Designing a minibinder against a Caldithrix abyssi DUF1018 protein

A phenylalanine on one of the target's helices was the landmark of this site, with several side chains of the starting binder gathered around its ring. The target was the DUF1018 domain-containing protein from Caldithrix abyssi, possibly a single domain of it, and the binder was a helical protein of 71 residues. Every structure and outcome here was computed, and no affinity was measured.

Target sequence: MASKKQIKLIRALAAHHFYDDDDYHDWLFDQFGKKSTKELTGHEAHEAIQLLSFRKAPLRVDGGRHYSGSGRAGDGRHFLTQAQANKIGALEYALGWSGNPFRLIGFIKKQTGKNKTVEMLSRSEASKVIIGLEKLLEEERIGDYNHK

Starting binder: SERERRRALRAIRRIERQLRSPRIALSPRTKRKHLRTLAYARREIRAGAPLKNYAELLVELEAFVLRFRRQ

Computed backbone of the complex, before any changes:
Amino acid sequence: MASKKQIKLIRALAAHHFYDDDDYHDWLFDQFGKKSTKELTGHEAHEAIQLLSFRKAPLRVDGGRHYSGSGRAGDGRHFLTQAQANKIGALEYALGWSGNPFRLIGFIKKQTGKNKTVEMLSRSEASKVIIGLEKLLEEERIGDYNHK
Amino acid sequence: SERERRRALRAIRRIERQLRSPRIALSPRTKRKHLRTLAYARREIRAGAPLKNYAELLVELEAFVLRFRRQ
């Protein structure tokens, strides 16, 4: 079975190469037929490390994680977490925007100044977008109430 | 312009081909989400939507996808 050191390294490398855990686990299954990093044999883990070590990294991929001492505040270098992506999706649905992906893309541009899909957001950008969407949703609920 | 529309539609087709390629190490879920966004953009561009709404996104999306290409 894969060692604890191998598992830790694979997860660190994967965080720099894949957009989210779903992307990683799909890749893991495609490569090795396994659903979890812990299911890898020692040989498979070695091969995973080689494959992930030679892959092209995203341009900002490792900056924020290399700065472990930077903490959460001001860390705009990592792609958003799965939790942030799920939250944005839920807010998009609650606003009634799910049929037009450019409603959310337009809002992202308004909040961040950048023309991006959700999947392209850094953690910092996603936090700003979540706060903005929550405020917009609350304003709609207050507005609906006041029109009564 | 019609020339700019054709260029945008070609960019969409190029990105779609990349997303469908196994050389691009993105999950099927992420690929599907982007393919749906591209399909929406293609329909709007063919229907006459202003290209400035899409052109910058297409540049950024292609750059993002290519970061995940296997060597």
């Amino acid at each position: 079975m894969a060692s604890k050191k191998q598992i830790k390294l694979i997860r660190a490398l994967a965080a720099h190469h894949f957009y989210d855990d779903d992307d990683y686990h799909d890749w893991l299954f495609d490569q090795f037929g396994k659903k979890s990093t812990k299911e890898l044999t020692g040989h498979e883990a070695h091969e995973a490390i080689q494959l992930l070590s030679f892959r092209k990294a995203p341009l900002r991929v490792d900056g924020g994680r290399h700065y472990s001492g930077s903490g959460r505040a001001g860390d705009g270098r990592h792609f958003l977490t799965q939790a942030q992506a799920n939250k944005i999706g839920a807010l998009e649905y609650a606003l009634g925007w799910s049929g037009n992906p450019f409603r959310l893309i337009g809002f992202i541009k308004k909040q961040t100044g950048k023309n991006k899909t959700v999947e392209m957001l850094s953690r910092s950008e996603a936090s700003k977008v979540i706060i903005g969407l929550e405020k917009l949703l609350e304003e709609e609920r207050i507005g609906d109430y006041n029109h009564k | 312009s019609e020339r700019e529309r054709r260029r945008a539609l070609r960019a969409i087709r190029r990105i779609e081909r990349q997303l469908r390629s196994p050389r691009i190490a993105l999950s099927p879920r992420t690929k599907r989400k982007h393919l749906r966004t591209l399909a929406y953009a293609r329909r709007e561009i063919r229907a006459g939507a202003p290209l400035k709404n899409y052109a910058e996104l297409l540049v950024e999306l292609e750059a993002f996808v290519l970061r995940f290409r296997r060597q």

That landmark, target Phe102, touched Thr37, Tyr40 and Ala41 on the binder's second helix, and Tyr54 and Leu57 on its third. Each candidate was made from, and compared with, the parent sequence, meaning the best design up to that point.

1. Leu57 to Phe, in the third helix, raised predicted affinity. The leucine had lain against target Phe102, Ile105, Asn115 and Lys116; the phenylalanine kept the first two and traded the others for Thr117. A larger, aromatic side chain plausibly filled this hydrophobic patch better. The binder also shifted, giving its Asn53 a hydrogen bond to target Lys109 and bringing its Glu60 against target Lys114. This candidate became the parent sequence.

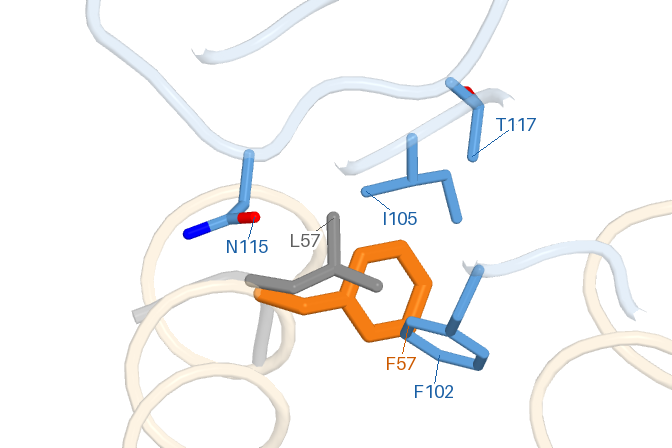
Leu57 to Phe beside target Phe102, Ile105, Asn115 and Thr117, with the old side chain gray, the new one orange and target residues blue. Dashes in these pictures mark polar contacts in a single prediction; the text follows the consensus of the predictions, so the two can differ.

2. With Arg14 to Val, Tyr54 to Phe and Phe64 to Met, the binder was predicted to bind far worse. In the parent sequence, Arg14 in the first helix had no lasting target contact, Tyr54 touched target Phe102, and Phe64 in the third helix rested on target Phe79 and Met120. The candidate could not be placed reliably on the target, so its contacts could not single out a cause.

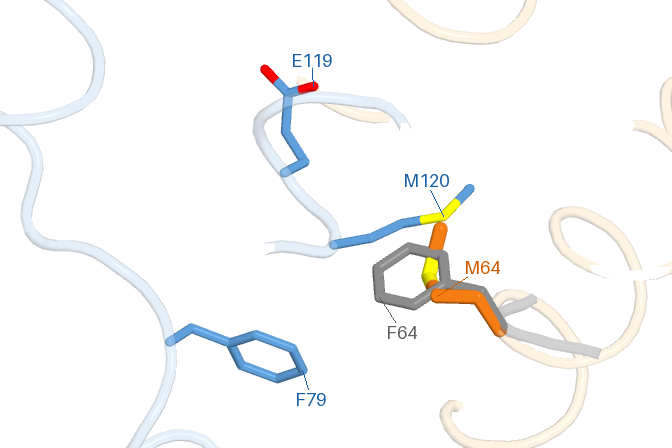
Phe64 to Met, overlaid on the parent's pose, near target Phe79, Glu119 and Met120.

3. Phe64 to Met alone sent predicted affinity down sharply. Methionine still reached target Met120 but lost Phe79, and the binder moved, breaking the hydrogen bonds from its His34 to target Thr117 and its Asn53 to target Lys109. Being hydrophobic was apparently not enough here: a flexible chain lacks the broad, flat face of a phenyl ring. This mutation could account for much of the previous result.

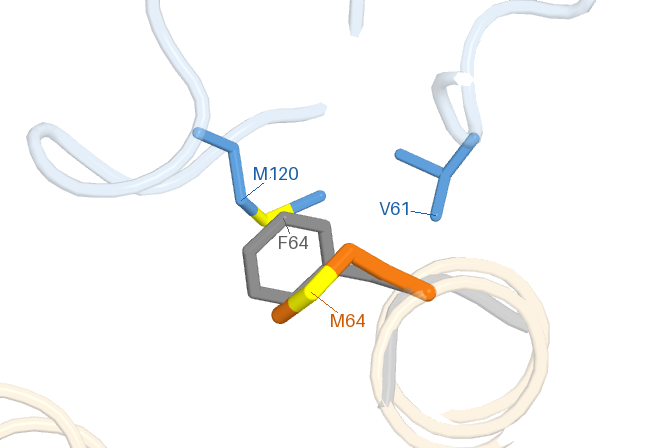
Phe64 to Met with target Val61 and Met120.

4. Arg17 to Thr, Glu56 to Lys and Glu62 to Leu together were expected to hurt badly. Binder Arg17 had only grazed target Tyr19, and neither Thr17 nor either residue at position 62 made a steady contact. Glu56, in the third helix, had formed a salt bridge with target Lys109 and a hydrogen bond with Asn115, whereas lysine merely brushed Asn115. Reversing a charge beside a target lysine was the likeliest cause, though it was not tested alone.

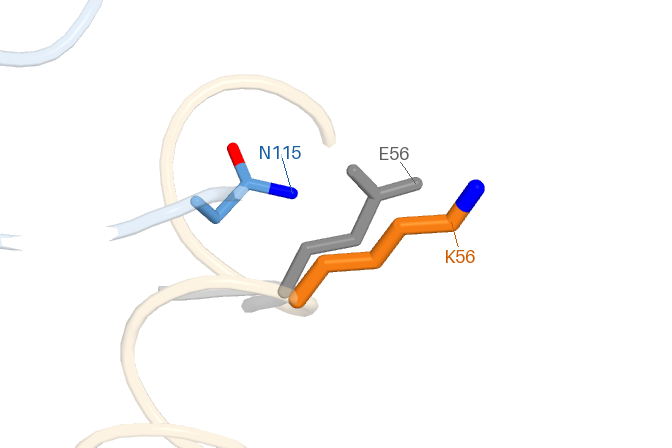
Glu56 to Lys next to target Asn115.

5. Arg13 to Ile, Glu60 to Pro and Phe64 to His gave a large fall in predicted affinity. Position 13 stayed clear of the target. Proline at 60 kept contact with target Asn115 but lost Lys114, and it may have distorted the third helix, since it cannot donate a backbone hydrogen bond. His64 still touched target Phe79 and Met120, but with a smaller, more polar ring. Either change could have driven the accompanying shift in pose.

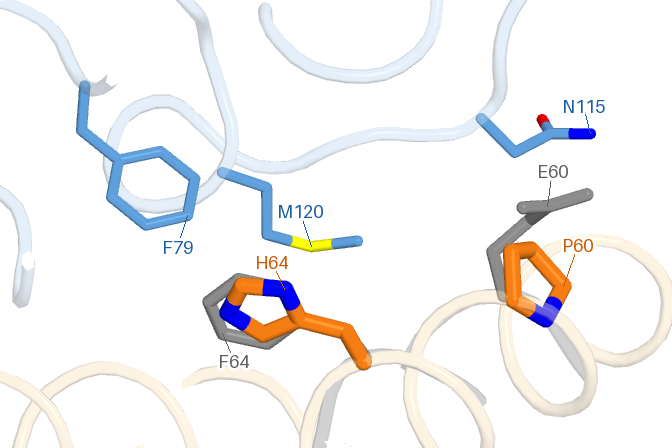
Phe64 to His and Glu60 to Pro with target Phe79, Asn115 and Met120.

6. The candidate with Gln18 to Trp, Pro22 to Ala and Arg67 to Ser was predicted to bind better. These positions, in the first helix, the following loop and the third helix respectively, made no steady target contact before or after, so direct contacts did not explain the gain. The binder did resettle, with its Phe68 now against target Tyr19. No single mutation could be credited, and all three were carried into the new parent sequence.

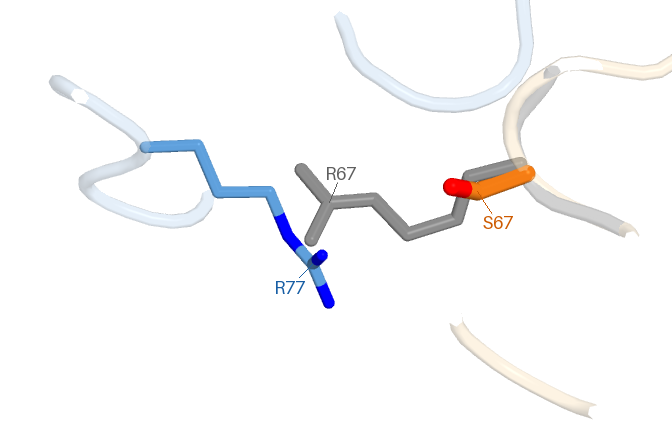
Arg67 to Ser with target Arg77.

7. After His34 to Met, predicted affinity fell steeply. This second-helix histidine had hydrogen-bonded to target Thr117 and lain against both Thr117 and Glu119. Methionine, which has no comparable polar group, was left just grazing Glu119. The binder shifted and its Glu60 lost a salt bridge to target Lys114, suggesting that the histidine helped hold the wider interface in register.

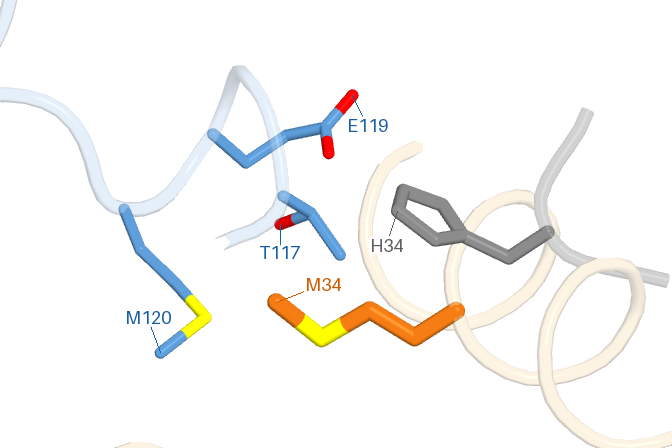
His34 to Met beside target Thr117, Glu119 and Met120.

8. Leu26 to Met, Arg29 to Ser and Phe64 to Lys made a candidate predicted to bind much worse. The loop backbone at 26 lost its hydrogen bond to target Asp23, and position 29 lost faint contacts with target Asp20 and Gln82. Phe64 had by now been nestled among target Tyr19, Phe79, Glu119 and Met120; lysine kept only Met120. A charged chain in this largely hydrophobic spot was the main suspect, in line with the earlier methionine result.

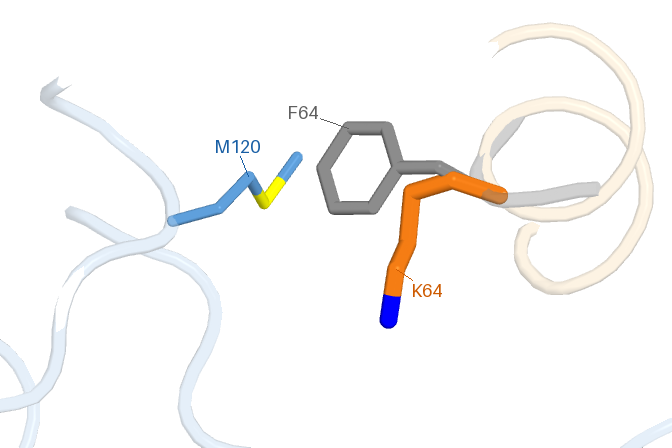
Phe64 to Lys against target Met120.

9. Predicted affinity fell with Leu26 to Met, His34 to Phe and Asn53 to Glu. Met26 again lacked the backbone hydrogen bond to target Asp23. Phe34 lay against target Thr117, Glu119 and Met120 but could not hydrogen-bond to Thr117. Glu53 turned a hydrogen bond with target Lys109 into a salt bridge, which evidently did not offset the losses. The drop was milder than with Met34, perhaps because a ring preserved the packing, though the other mutations blurred that comparison.

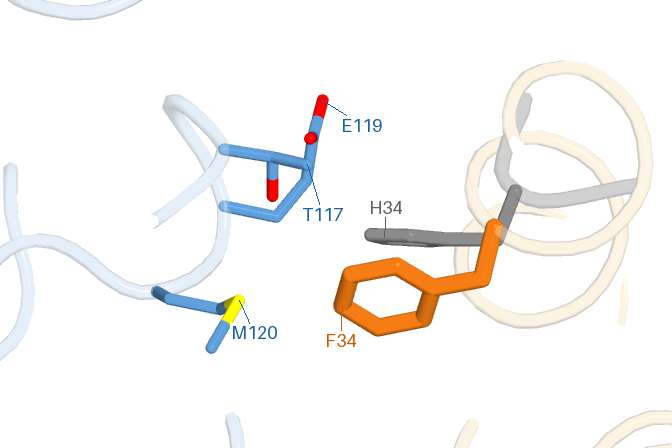
His34 to Phe beside target Thr117, Glu119 and Met120.

10. Thr30 to Ile left predicted affinity essentially unchanged. The threonine, early in the second helix, had skimmed target Tyr19, Asp20 and Glu119, while isoleucine settled on Tyr19. Extra hydrophobic contact in these partly acidic surroundings seemed to bring no net benefit, and the parent sequence kept threonine.

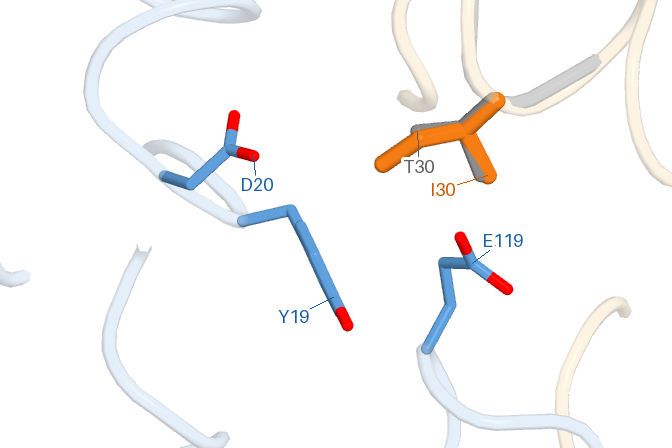
Thr30 to Ile near target Tyr19, Asp20 and Glu119.

11. Leu26 to Asn, Ser27 to Asn and Arg69 to Gln were together expected to hurt. The backbone at loop positions 26 and 27 had hydrogen-bonded to target Asp23, and Ser27 had also touched target Asp22. Those contacts vanished, with Asn27 lying against target Tyr67 instead. Gln69, near the binder's end, lost arginine's light contacts with target Arg55 and Lys56. Side chains influence loop shape, so the asparagines may have pulled the backbone away from its partner.

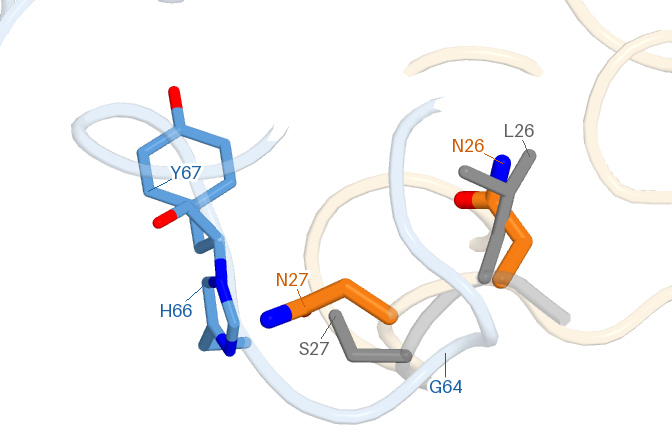
Ser27 to Asn and Leu26 to Asn with target Gly64, His66 and Tyr67.

12. With Phe57 to Tyr alone, the binder was predicted to bind worse. Tyrosine touched the same target residues, Phe102, Ile105 and Thr117, but the pose moved and binder His34 lost its contacts with target Thr117 and Glu119, including the hydrogen bond. The added hydroxyl may have crowded the space around Thr117.

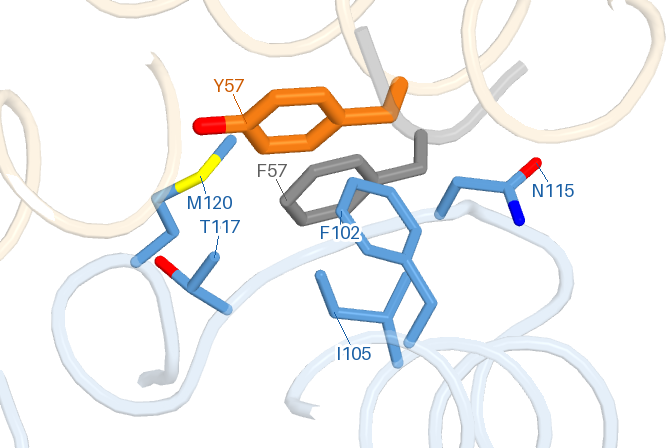
Phe57 to Tyr among target Phe102, Ile105, Asn115, Thr117 and Met120.

13. Combining Ala25 to Leu, Phe57 to Tyr and Phe68 to Gly lowered predicted affinity greatly. No dependable pose emerged. In the parent sequence, loop residue Ala25 had grazed target Phe18 and Asp23, and Phe68 had rested on target Tyr19 and Phe79. Tyr57 had already been unfavorable alone. Glycine removed an aromatic ring and tends to loosen helices, which could explain the further drop, although added bulk at 25 might also have contributed.

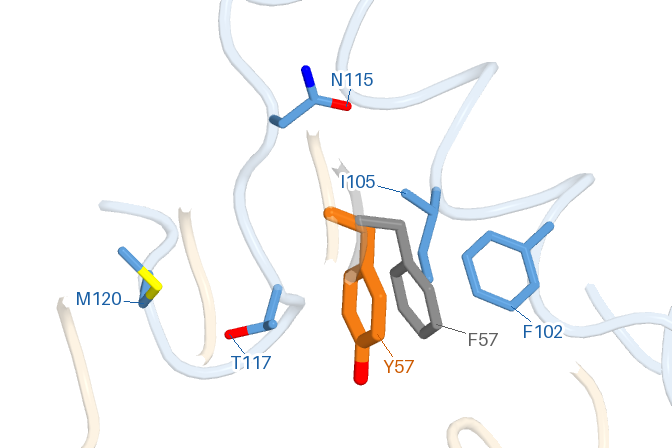
Phe57 to Tyr with target Phe102, Ile105, Asn115, Thr117 and Met120.

14. Asn53 to Leu, Glu60 to His and Arg69 to Gln were predicted to make binding far worse. Leu53 gave up the hydrogen bond to target Lys109 and touched target Phe102 instead. His60 stayed against target Lys114 and hydrogen-bonded to the backbone of Asn115, but the salt bridge was gone. Gln69 again made no steady contact. Losing polar partners for both target lysines at once was a plausible cause.

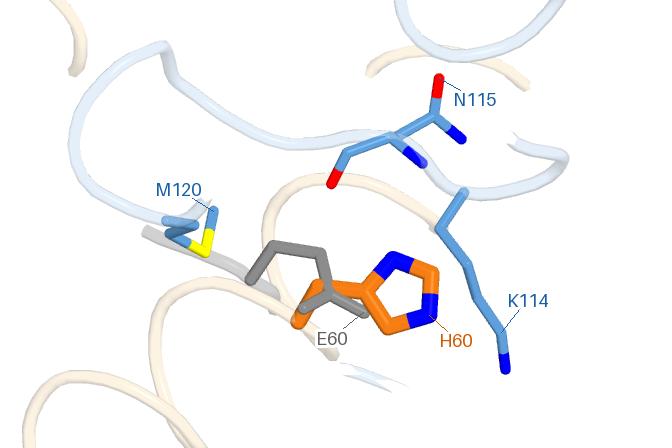
Glu60 to His near target Lys114, Asn115 and Met120.

15. Glu60 to Ala, on its own, was expected to hurt. Alanine touched target Asn115 but could neither reach Lys114 nor pair with its charge. As the binder shifted, its Glu56 lost the hydrogen bond to target Asn115 and its Leu61 left target Met120. Because alanine suits helices, the lost interaction was a likelier explanation than a damaged fold.

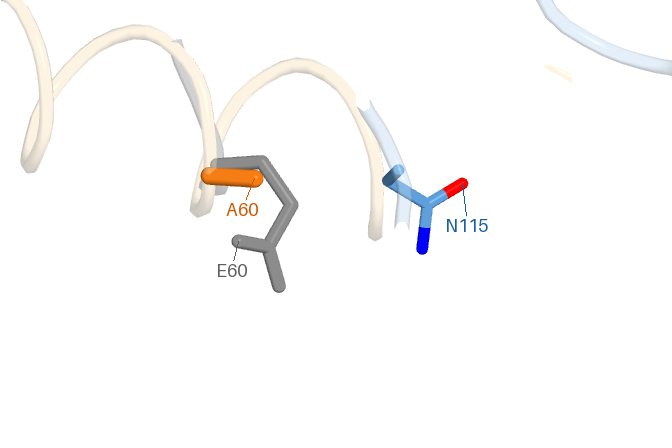
Glu60 to Ala next to target Asn115.

16. Predicted affinity went down with Ala22 to Glu, Glu60 to Thr and Ser67 to Ala. Position 22 remained out of contact, and Ala67 only brushed target Leu59. Thr60 lay against target Met120, without the salt bridge to Lys114. In the altered pose, binder Arg10 and Arg13 formed salt bridges with target Asp30 and Asp26, while binder Phe68 left target Tyr19. The result matched the other replacements of Glu60, though this one was not isolated.

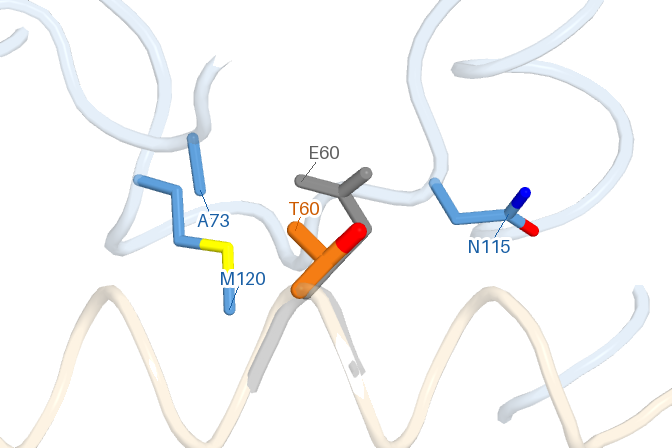
Glu60 to Thr with target Ala73, Asn115 and Met120.

The best design overall was candidate 6, carrying Leu57 to Phe, Gln18 to Trp, Pro22 to Ala and Arg67 to Ser. It was predicted to bind far better than the starting binder, and its interface was modelled with confidence.

Final binder: SERERRRALRAIRRIERWLRSARIALSPRTKRKHLRTLAYARREIRAGAPLKNYAEFLVELEAFVLSFRRQ

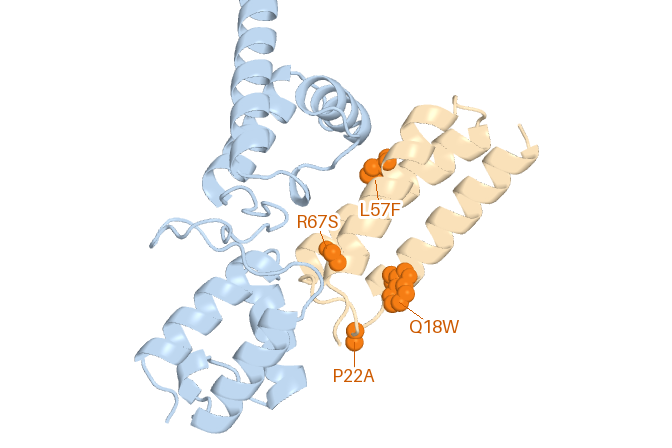
The final complex, with the target pale blue, the binder pale orange and side chains that differ from the start shown as orange spheres.

The predictions favored a binder with phenyl rings on two hydrophobic patches. Its Phe57 suited target Phe102 and Ile105 better than leucine or tyrosine did. Its Phe64 sat among target Tyr19, Phe79 and Met120, with Phe68 alongside, although the latter was never changed alone. Binder Thr37, Tyr40, Ala41 and Tyr54 completed the contact around target Phe102, and Leu61 covered target Met120, but none was tested individually.

Around these patches, the predictions favored specific polar partners: histidine at binder position 34 for target Thr117, and glutamate at 60 for target Lys114. Combined mutations gave less certain support for Glu56 and Asn53 facing target Lys109, and for a Leu26 and Ser27 loop presenting its backbone to target Asp23. Binder position 30 accepted threonine or isoleucine. The changes to avoid, by these predictions, were flexible or polar replacements at 64, a hydroxyl on the ring at 57, loss of the hydrogen bond at 34 or the negative charge at 60, and probably a positive charge at 56 or proline or glycine in the third helix.